Designing a minibinder against the endoribonuclease YbeY

How can a small protein cover oily side chains that lie among charged ones? Burying hydrocarbon is favorable, but taking water away from a charge is costly unless a partner replaces it. That is the problem at this largely acidic site on the endoribonuclease YbeY, from an unclassified Planctomycetota bacterium. All structures and binding effects here are predictions from modelled interfaces, not measurements.

Target sequence: MTVGVHWEVDRPAGIDDASIARAATAALAFGGRAGAVVNVVLVDEPTLTRMHVELFDDPAPTDVITVDLGPGASAEEAASDVGPIAVDPFDELFPDDDGPDGELFVSIDRARDVAVERGVSLARETCLYVVHGALHLCGYDDNEPAERARMRAAERDVLRSLGYEDDPLPHDQD

Starting binder, 77 residues: MKKFKFKNRHIIFLQIYLELKKNPTEEYLEDLLDENNVEKEDLADFFGYDEEDGIDLKELITLTFEYFEKVIVYHSR

Here is the predicted structure of the unmutated complex.
Amino acid sequence: MTVGVHWEVDRPAGIDDASIARAATAALAFGGRAGAVVNVVLVDEPTLTRMHVELFDDPAPTDVITVDLGPGASAEEAASDVGPIAVDPFDELFPDDDGPDGELFVSIDRARDVAVERGVSLARETCLYVVHGALHLCGYDDNEPAERARMRAAERDVLRSLGYEDDPLPHDQD
Amino acid sequence: MKKFKFKNRHIIFLQIYLELKKNPTEEYLEDLLDENNVEKEDLADFFGYDEEDGIDLKELITLTFEYFEKVIVYHSR
Repeated sequence: MTVGVHWEVDRPAGIDDASIARAATAALAFGGRAGAVVNVVLVDEPTLTRMHVELFDDPAPTDVITVDLGPGASAEEAASDVGPIAVDPFDELFPDDDGPDGELFVSIDRARDVAVERGVSLARETCLYVVHGALHLCGYDDNEPAERARMRAAERDVLRSLGYEDDPLPHDQD
Repeated sequence: MKKFKFKNRHIIFLQIYLELKKNPTEEYLEDLLDENNVEKEDLADFFGYDEEDGIDLKELITLTFEYFEKVIVYHSR
């Protein structure tokens, strides 16, 4: 298992670690980074807003912050001039421990509030934020309208594969 | 059960990097580590550095910049 789930708040009813891990795993596979090592960290809104200020100088609440620790971490470990003993066979028994490829910081408070507002389950909304962050790790972006449309389509496809319904109309699809 | 390598450690190190960019000195790195209740050994361990050889603060600054200048951060959904 390459996805770790970490709670910095009490876990609410209606969502569990397995659902979050499956969502991250599915999004990573969809986006072409199956096997990436990712931590998903559930936080409250004040914590994520503080991070938003510190990282982006933006005091607005945000749903998810994605930190892509990427190939730079692996490249720097490989560039370490430790010498020829870096090919120790014992290292094959302990997979790369240079930290995760990415971390997703997800506001459970935002997920709860939006889930109520849209009439969807907490699990569905939380997994949407997880999928969104994981797709960023796969090179998706949402700065421009075409990129945003691709991201939203990918989110829908991944959520559907997990058994969640589309959200074209917040409460009804006819 | 909580582990020392939880996400908070990684974000603390990123925050230290962002402040260290403003004043990249050994003295300021020591101040930042102390303010965040983090040991230089924790930062060295994050990079996979062999702590038995001793830890050079100049080298930690270099590793911190090399690692975190490549980190990409996204926000919002």

Every substitution is in the binder and is made on the incumbent, the best design so far.

What do p.Lys7Pro and p.His75Pro, in loops, and p.Ile72Lys, in the strand, do together?

Result: The design is expected to be a stronger binder and becomes the incumbent. The start has no convincing placement on the target. Now Pro7 packs against target Val41 and Phe105, and Lys72 pairs its backbone with target Asp68. Pro75 rests on target Phe56 and makes a backbone hydrogen bond to Thr62. The prolines may stiffen their loops, but no substitution can be credited alone.

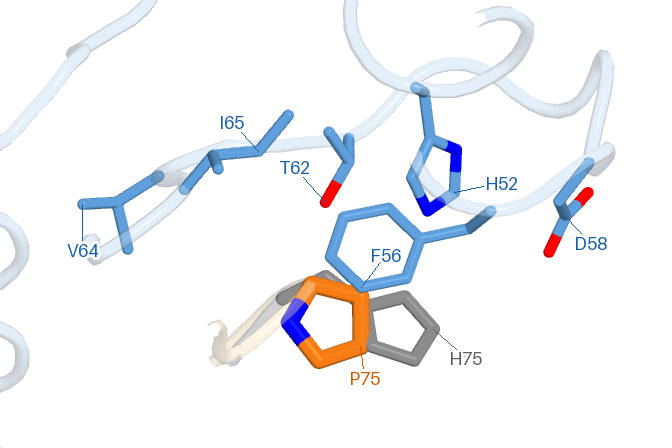
p.His75Pro near target Phe56 and Thr62, with the old side chain gray, the new one orange and target residues blue. The close-ups each come from a single predicted structure, whose polar contacts are dashed; only those that persist from model to model count as bonds in the text.

How does p.Leu63Gln, in helix 4, fare?

Result: Predicted affinity is about the same, and the incumbent stays. Leucine packs on target Phe90 and Leu93, whereas polar glutamine finds no lasting partner. The pose shifts and other contacts disappear, so the contacts do not explain the tolerance.

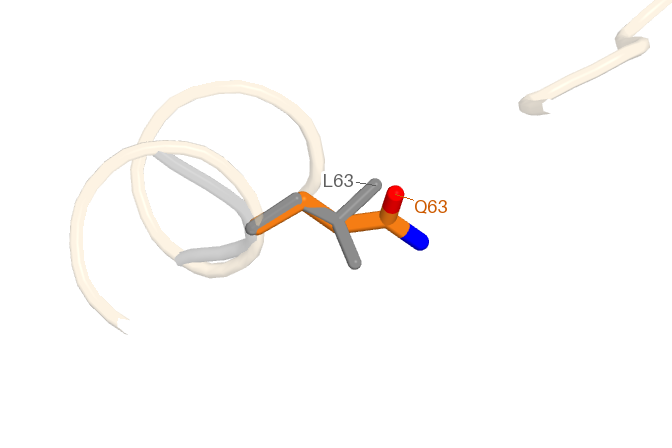
p.Leu63Gln, with the old binder laid onto the new pose and no target residue near enough to draw.

What follows from p.Arg77Lys at the C-terminus?

Result: This is predicted to be harmful and is dropped. Arginine lies against target Leu128, His132 and Arg152 and forms a salt bridge with Glu155. With lysine, the binder has no reliable pose. Both are positive, so charge alone seems not to account for the difference.

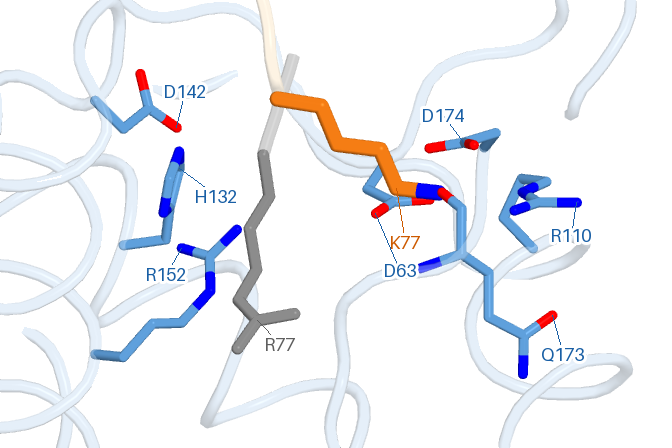
p.Arg77Lys near target Asp63, His132 and Arg152.

What about p.Gln15Ile in helix 1?

Result: Predicted affinity is higher, and Ile15 is kept. Glutamine both hydrogen-bonds to and packs on target Glu54; isoleucine only packs. An exposed hydrogen bond competes with water, so covering the glutamate's hydrocarbon stem may be worth more.

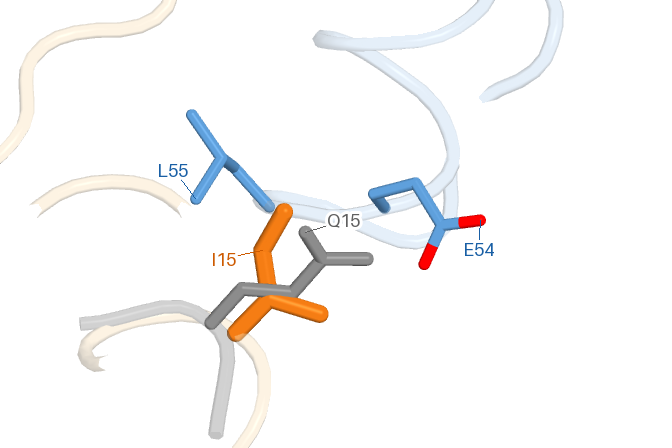
p.Gln15Ile beside target Glu54 and Leu55.

How do p.Leu14Ile in helix 1, p.Leu63Met in helix 4 and the loop substitution p.Pro75Trp combine?

Result: The design is expected to be a weaker binder and is set aside. Position 14 moves from target Leu55 to Val67, and Met63 loses leucine's hold on Phe90 and Leu93. Trp75 keeps target Phe56 and adds His52, but lacks the bond to Thr62. Binder Phe47 and Tyr67 also leave target Phe94. The lost packing may matter, though the substitutions cannot be separated.

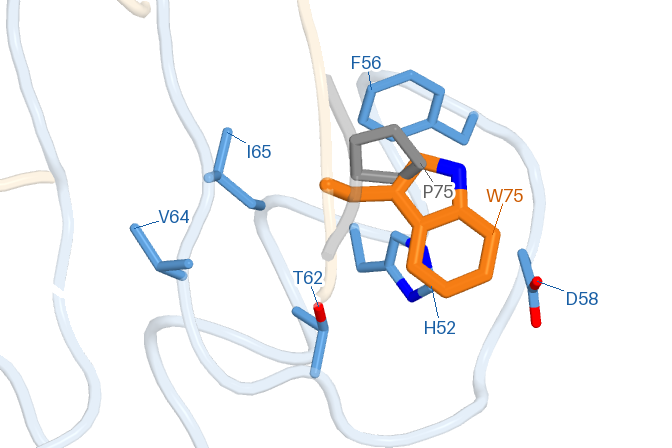
p.Pro75Trp near target His52, Phe56 and Thr62.

What does p.Glu66Ala do in helix 4?

Result: It is predicted to be helpful and joins the incumbent. Glutamate lies on target Phe90, while alanine packs on Phe94. Binder Leu63 switches the same way, and binder Tyr67 gains Phe90. A small, helix-favoring residue probably suits these rings better than a carboxylate.

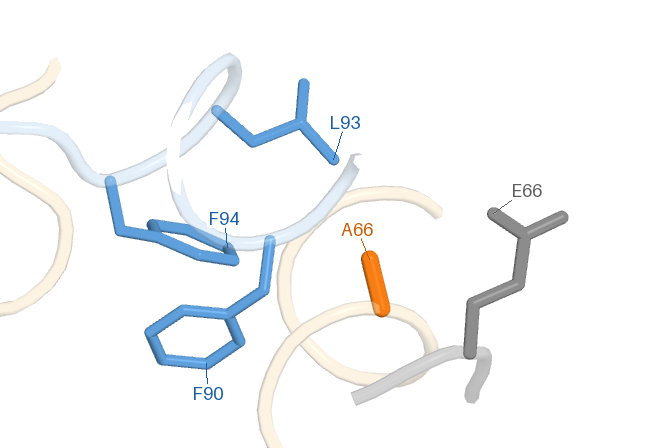
p.Glu66Ala beside target Phe90, Leu93 and Phe94.

What happens with p.Tyr67Arg in helix 4 and p.Val71Leu in the following loop?

Result: Predicted affinity is far lower, and neither is kept. Tyrosine packs on target Phe90, Phe94 and Asp97 and hydrogen-bonds to that aspartate. Arginine keeps only Phe90 and bonds to the backbone of target Leu69. Position 71 packs on Leu69 either way, which makes the tyrosine's loss the likelier cause.

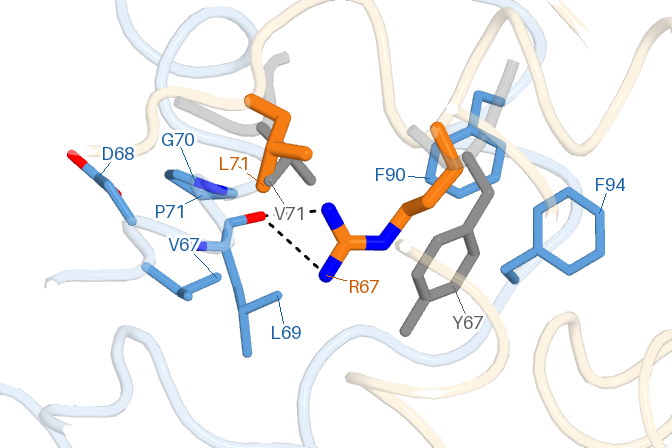
p.Tyr67Arg and p.Val71Leu near target Leu69, Phe90 and Phe94.

How does p.His10Arg in helix 1 compare?

Result: A stronger binder is expected, and it takes over as incumbent. Both residues pack on target Leu69, but arginine adds a salt bridge with Glu103, plausibly through its length and dependable charge. Binder Phe6 also gains target Arg50 and Glu54, and binder Pro7 gains Thr47.

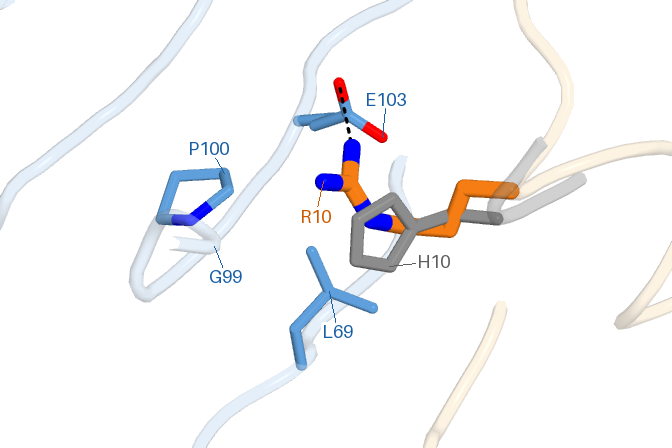
p.His10Arg near target Leu69 and Glu103.

What is the effect of p.Tyr67His in helix 4?

Result: It is predicted to be very harmful and is discarded. Histidine holds none of tyrosine's partners, and binder Phe47 and Leu63 lose target Phe94 too. The smaller, more polar ring apparently cannot support this hydrophobic cluster.

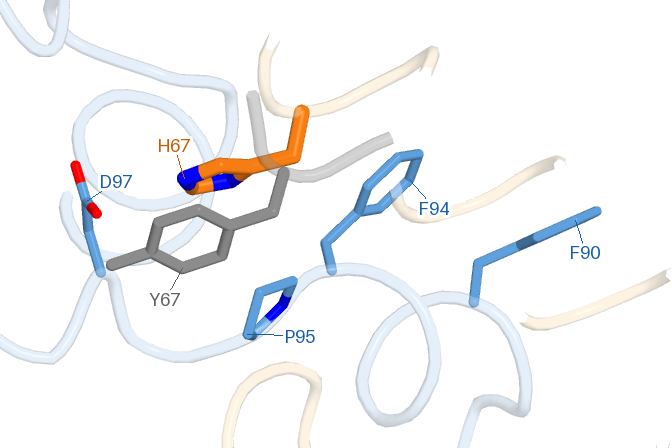
p.Tyr67His near target Phe90, Phe94 and Asp97.

What comes of the loop substitution p.Tyr49Phe?

Result: It is predicted to be harmless, but does not displace the incumbent. Tyrosine has no consistent target contact here and phenylalanine only grazes target Leu93, so little seems to depend on the hydroxyl in this design.

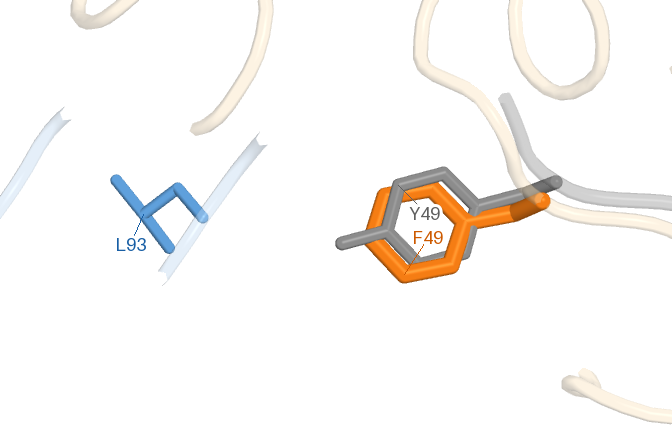
p.Tyr49Phe beside target Leu93.

How do p.Leu14Ala in helix 1 and p.Tyr74Phe in the strand fare?

Result: The pair is expected to make a much weaker binder and is rejected. Alanine loses leucine's packing on target Leu55, and binder Phe4 and Phe6 lose contacts along the same target helix. Phe74 preserves tyrosine's backbone pairing with target Thr66 and packing on Thr66 and His136. This points to position 14, without isolating it.

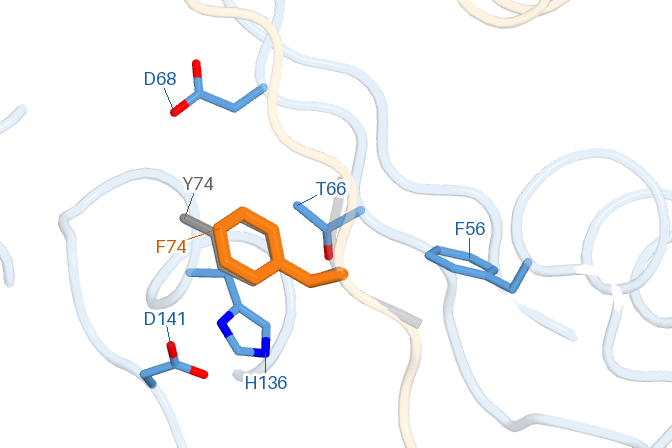
p.Tyr74Phe near target Thr66 and His136.

What about p.Glu19Lys in helix 1 with p.Asn36Phe in helix 2?

Result: Predicted affinity is higher, and both carry forward. Neither old residue has a regular target partner. Lys19 forms a salt bridge with target Glu54, which Phe36 just brushes. Reversing the charge beside an acid is a plausible cause, though it is not tested alone.

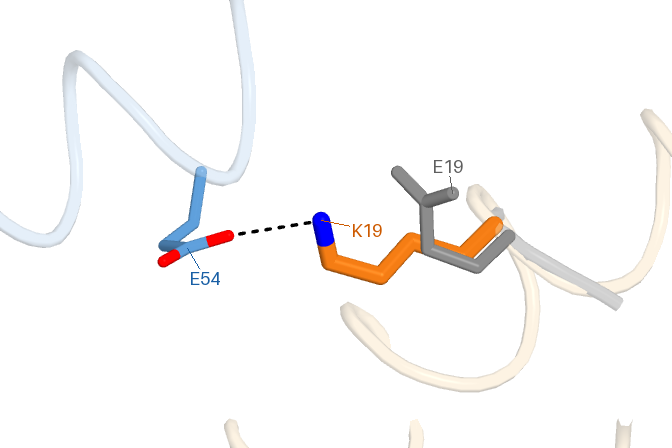
p.Glu19Lys beside target Glu54.

What does p.Ser76Ala do in the C-terminal loop?

Result: Predicted affinity barely moves, and serine stays. Both residues bond to target Val64 and His132 through their backbone, so the side-chain hydroxyl appears dispensable.

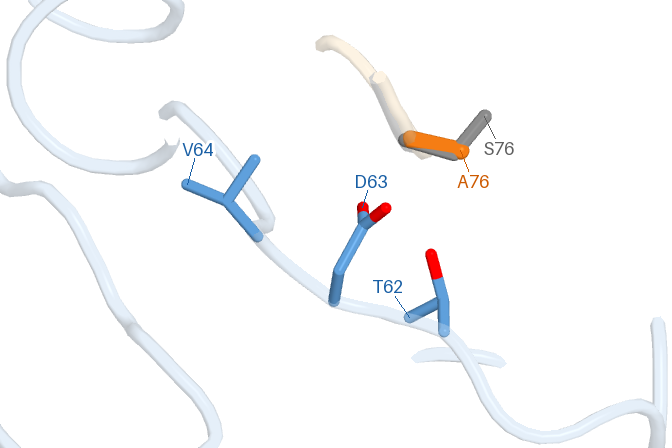
p.Ser76Ala near target Thr62, Asp63 and Val64.

What follows from p.Leu63Asp in helix 4?

Result: A weaker binder is expected, so leucine remains. Aspartate gives up the packing on target Phe94, as do binder Phe47 and Ala66. Since glutamine is tolerated in an earlier design, the cost may come from negative charge or aspartate's poor fit to helices, more than from polarity.

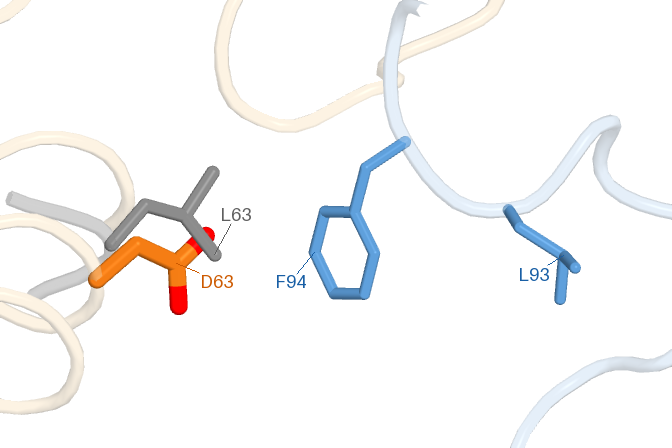
p.Leu63Asp near target Leu93 and Phe94.

How do p.Phe4Glu and p.Arg77Tyr, in the terminal loops, combine?

Result: The pair is predicted to be harmless, and the incumbent stands. Phe4 packs on target Thr47 and Arg50, while glutamate only skims Arg50. Tyr77 packs on target Asp63 and forfeits arginine's other contacts, including the salt bridge. New backbone bonds from binder Lys5 to target Arg50 and binder Ser76 to target Thr62 may offset the losses.

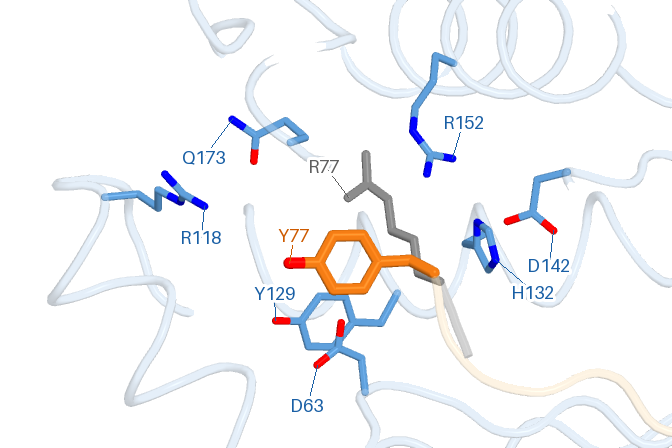
p.Arg77Tyr near target Asp63, His132 and Arg152.

How does p.Tyr67Ile in helix 4 compare?

Result: Predicted affinity is much lower, and tyrosine is retained. Isoleucine touches target Phe94 but misses Phe90 and Asp97, and binder Phe47, Leu63 and Ala66 all lose Phe94. Hydrophobicity seems insufficient without tyrosine's broad ring or its hydroxyl.

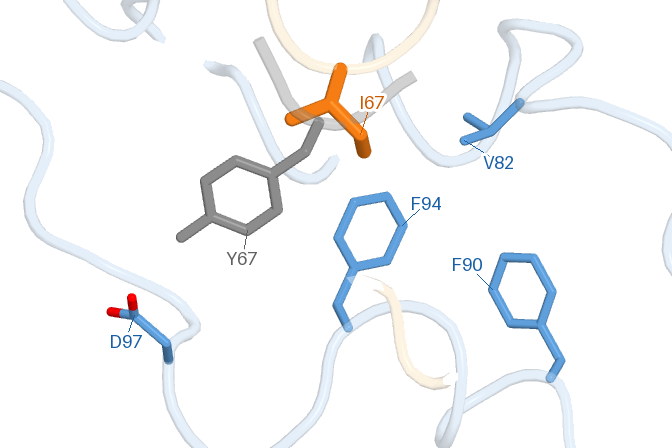
p.Tyr67Ile near target Phe90, Phe94 and Asp97.

What happens with the loop substitutions p.Pro7Lys and p.Pro75Lys plus p.Tyr74Arg in the strand?

Result: The set is predicted to be harmful and is left behind. Lys7 trades target Thr47, Met51 and Phe105 for Glu8. Arg74 keeps the backbone pairing with target Thr66 but stops packing on it. Lys75 loses the Thr62 bond while gaining a hydrogen bond to target His52 and a salt bridge with Asp58. These polar gains seem not to repay the lost packing and rigidity.

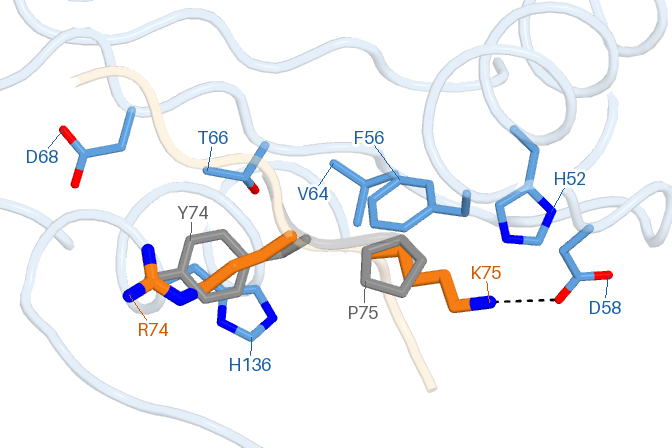
p.Tyr74Arg and p.Pro75Lys near target His52, Phe56, Asp58 and Thr66.

What do p.Phe4Glu in the N-terminal loop and p.Leu57Tyr in helix 4 do together?

Result: This design is expected to be a stronger binder and becomes the incumbent. Glu4 loses target Thr47 but still packs on Arg50, an opposite charge, although it also nears acidic Glu54. Position 57 has no persistent target contact before or after. Backbone-mediated bonds appear between binder Lys5 and target Arg50, and between binder Tyr49 and target Leu93. Which substitution helps remains unclear.

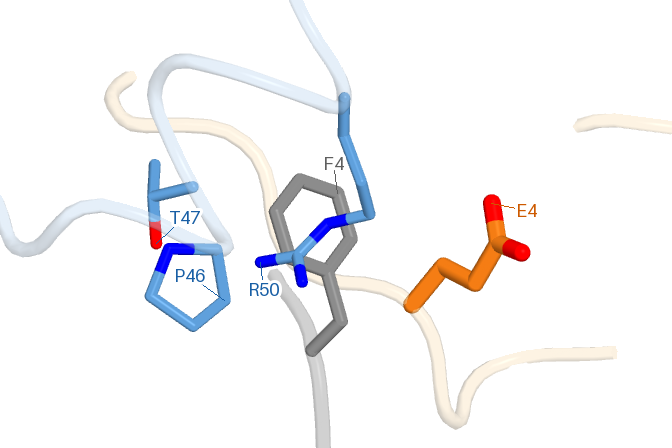
p.Phe4Glu near target Thr47 and Arg50.

That last incumbent is the best design overall, with a confidently modelled interface and far higher predicted affinity than the start.

Final binder: MKKEKFPNRRIIFLIIYLKLKKNPTEEYLEDLLDEFNVEKEDLADFFGYDEEDGIDYKELITLTFAYFEKVKVYPSR

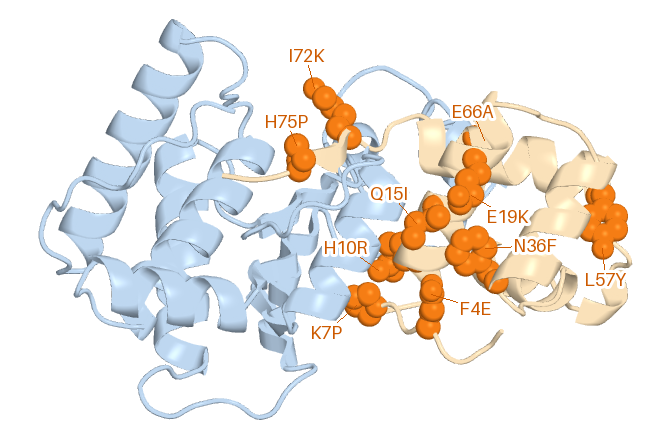
The final complex, with the target pale blue, the binder pale orange and side chains that differ from the start as orange spheres.

What does this target want from a binder?

The predictions favor tyrosine at binder position 67, spanning target Phe90, Phe94 and Asp97, with nonpolar Phe47, Leu63 and Ala66 around it. They favor hydrophobic binder residues at 6, 7, 11, 14 and 15, covering target Met51, Glu54, Leu55 and Phe105, and positive ones at 10 and 19, facing target Glu103 and Glu54. Backbone bonds from binder 72, 74 and 76 to target Asp68, Thr66 and Val64 hold the strand edge, with Pro75 on target Phe56 and Arg77 reaching target Glu155. The predictions disfavor replacing binder Tyr67, acids at 63 or 66, and lysine at 77. Less certainly, because those substitutions come in groups, they disfavor altering Leu14 or removing the prolines.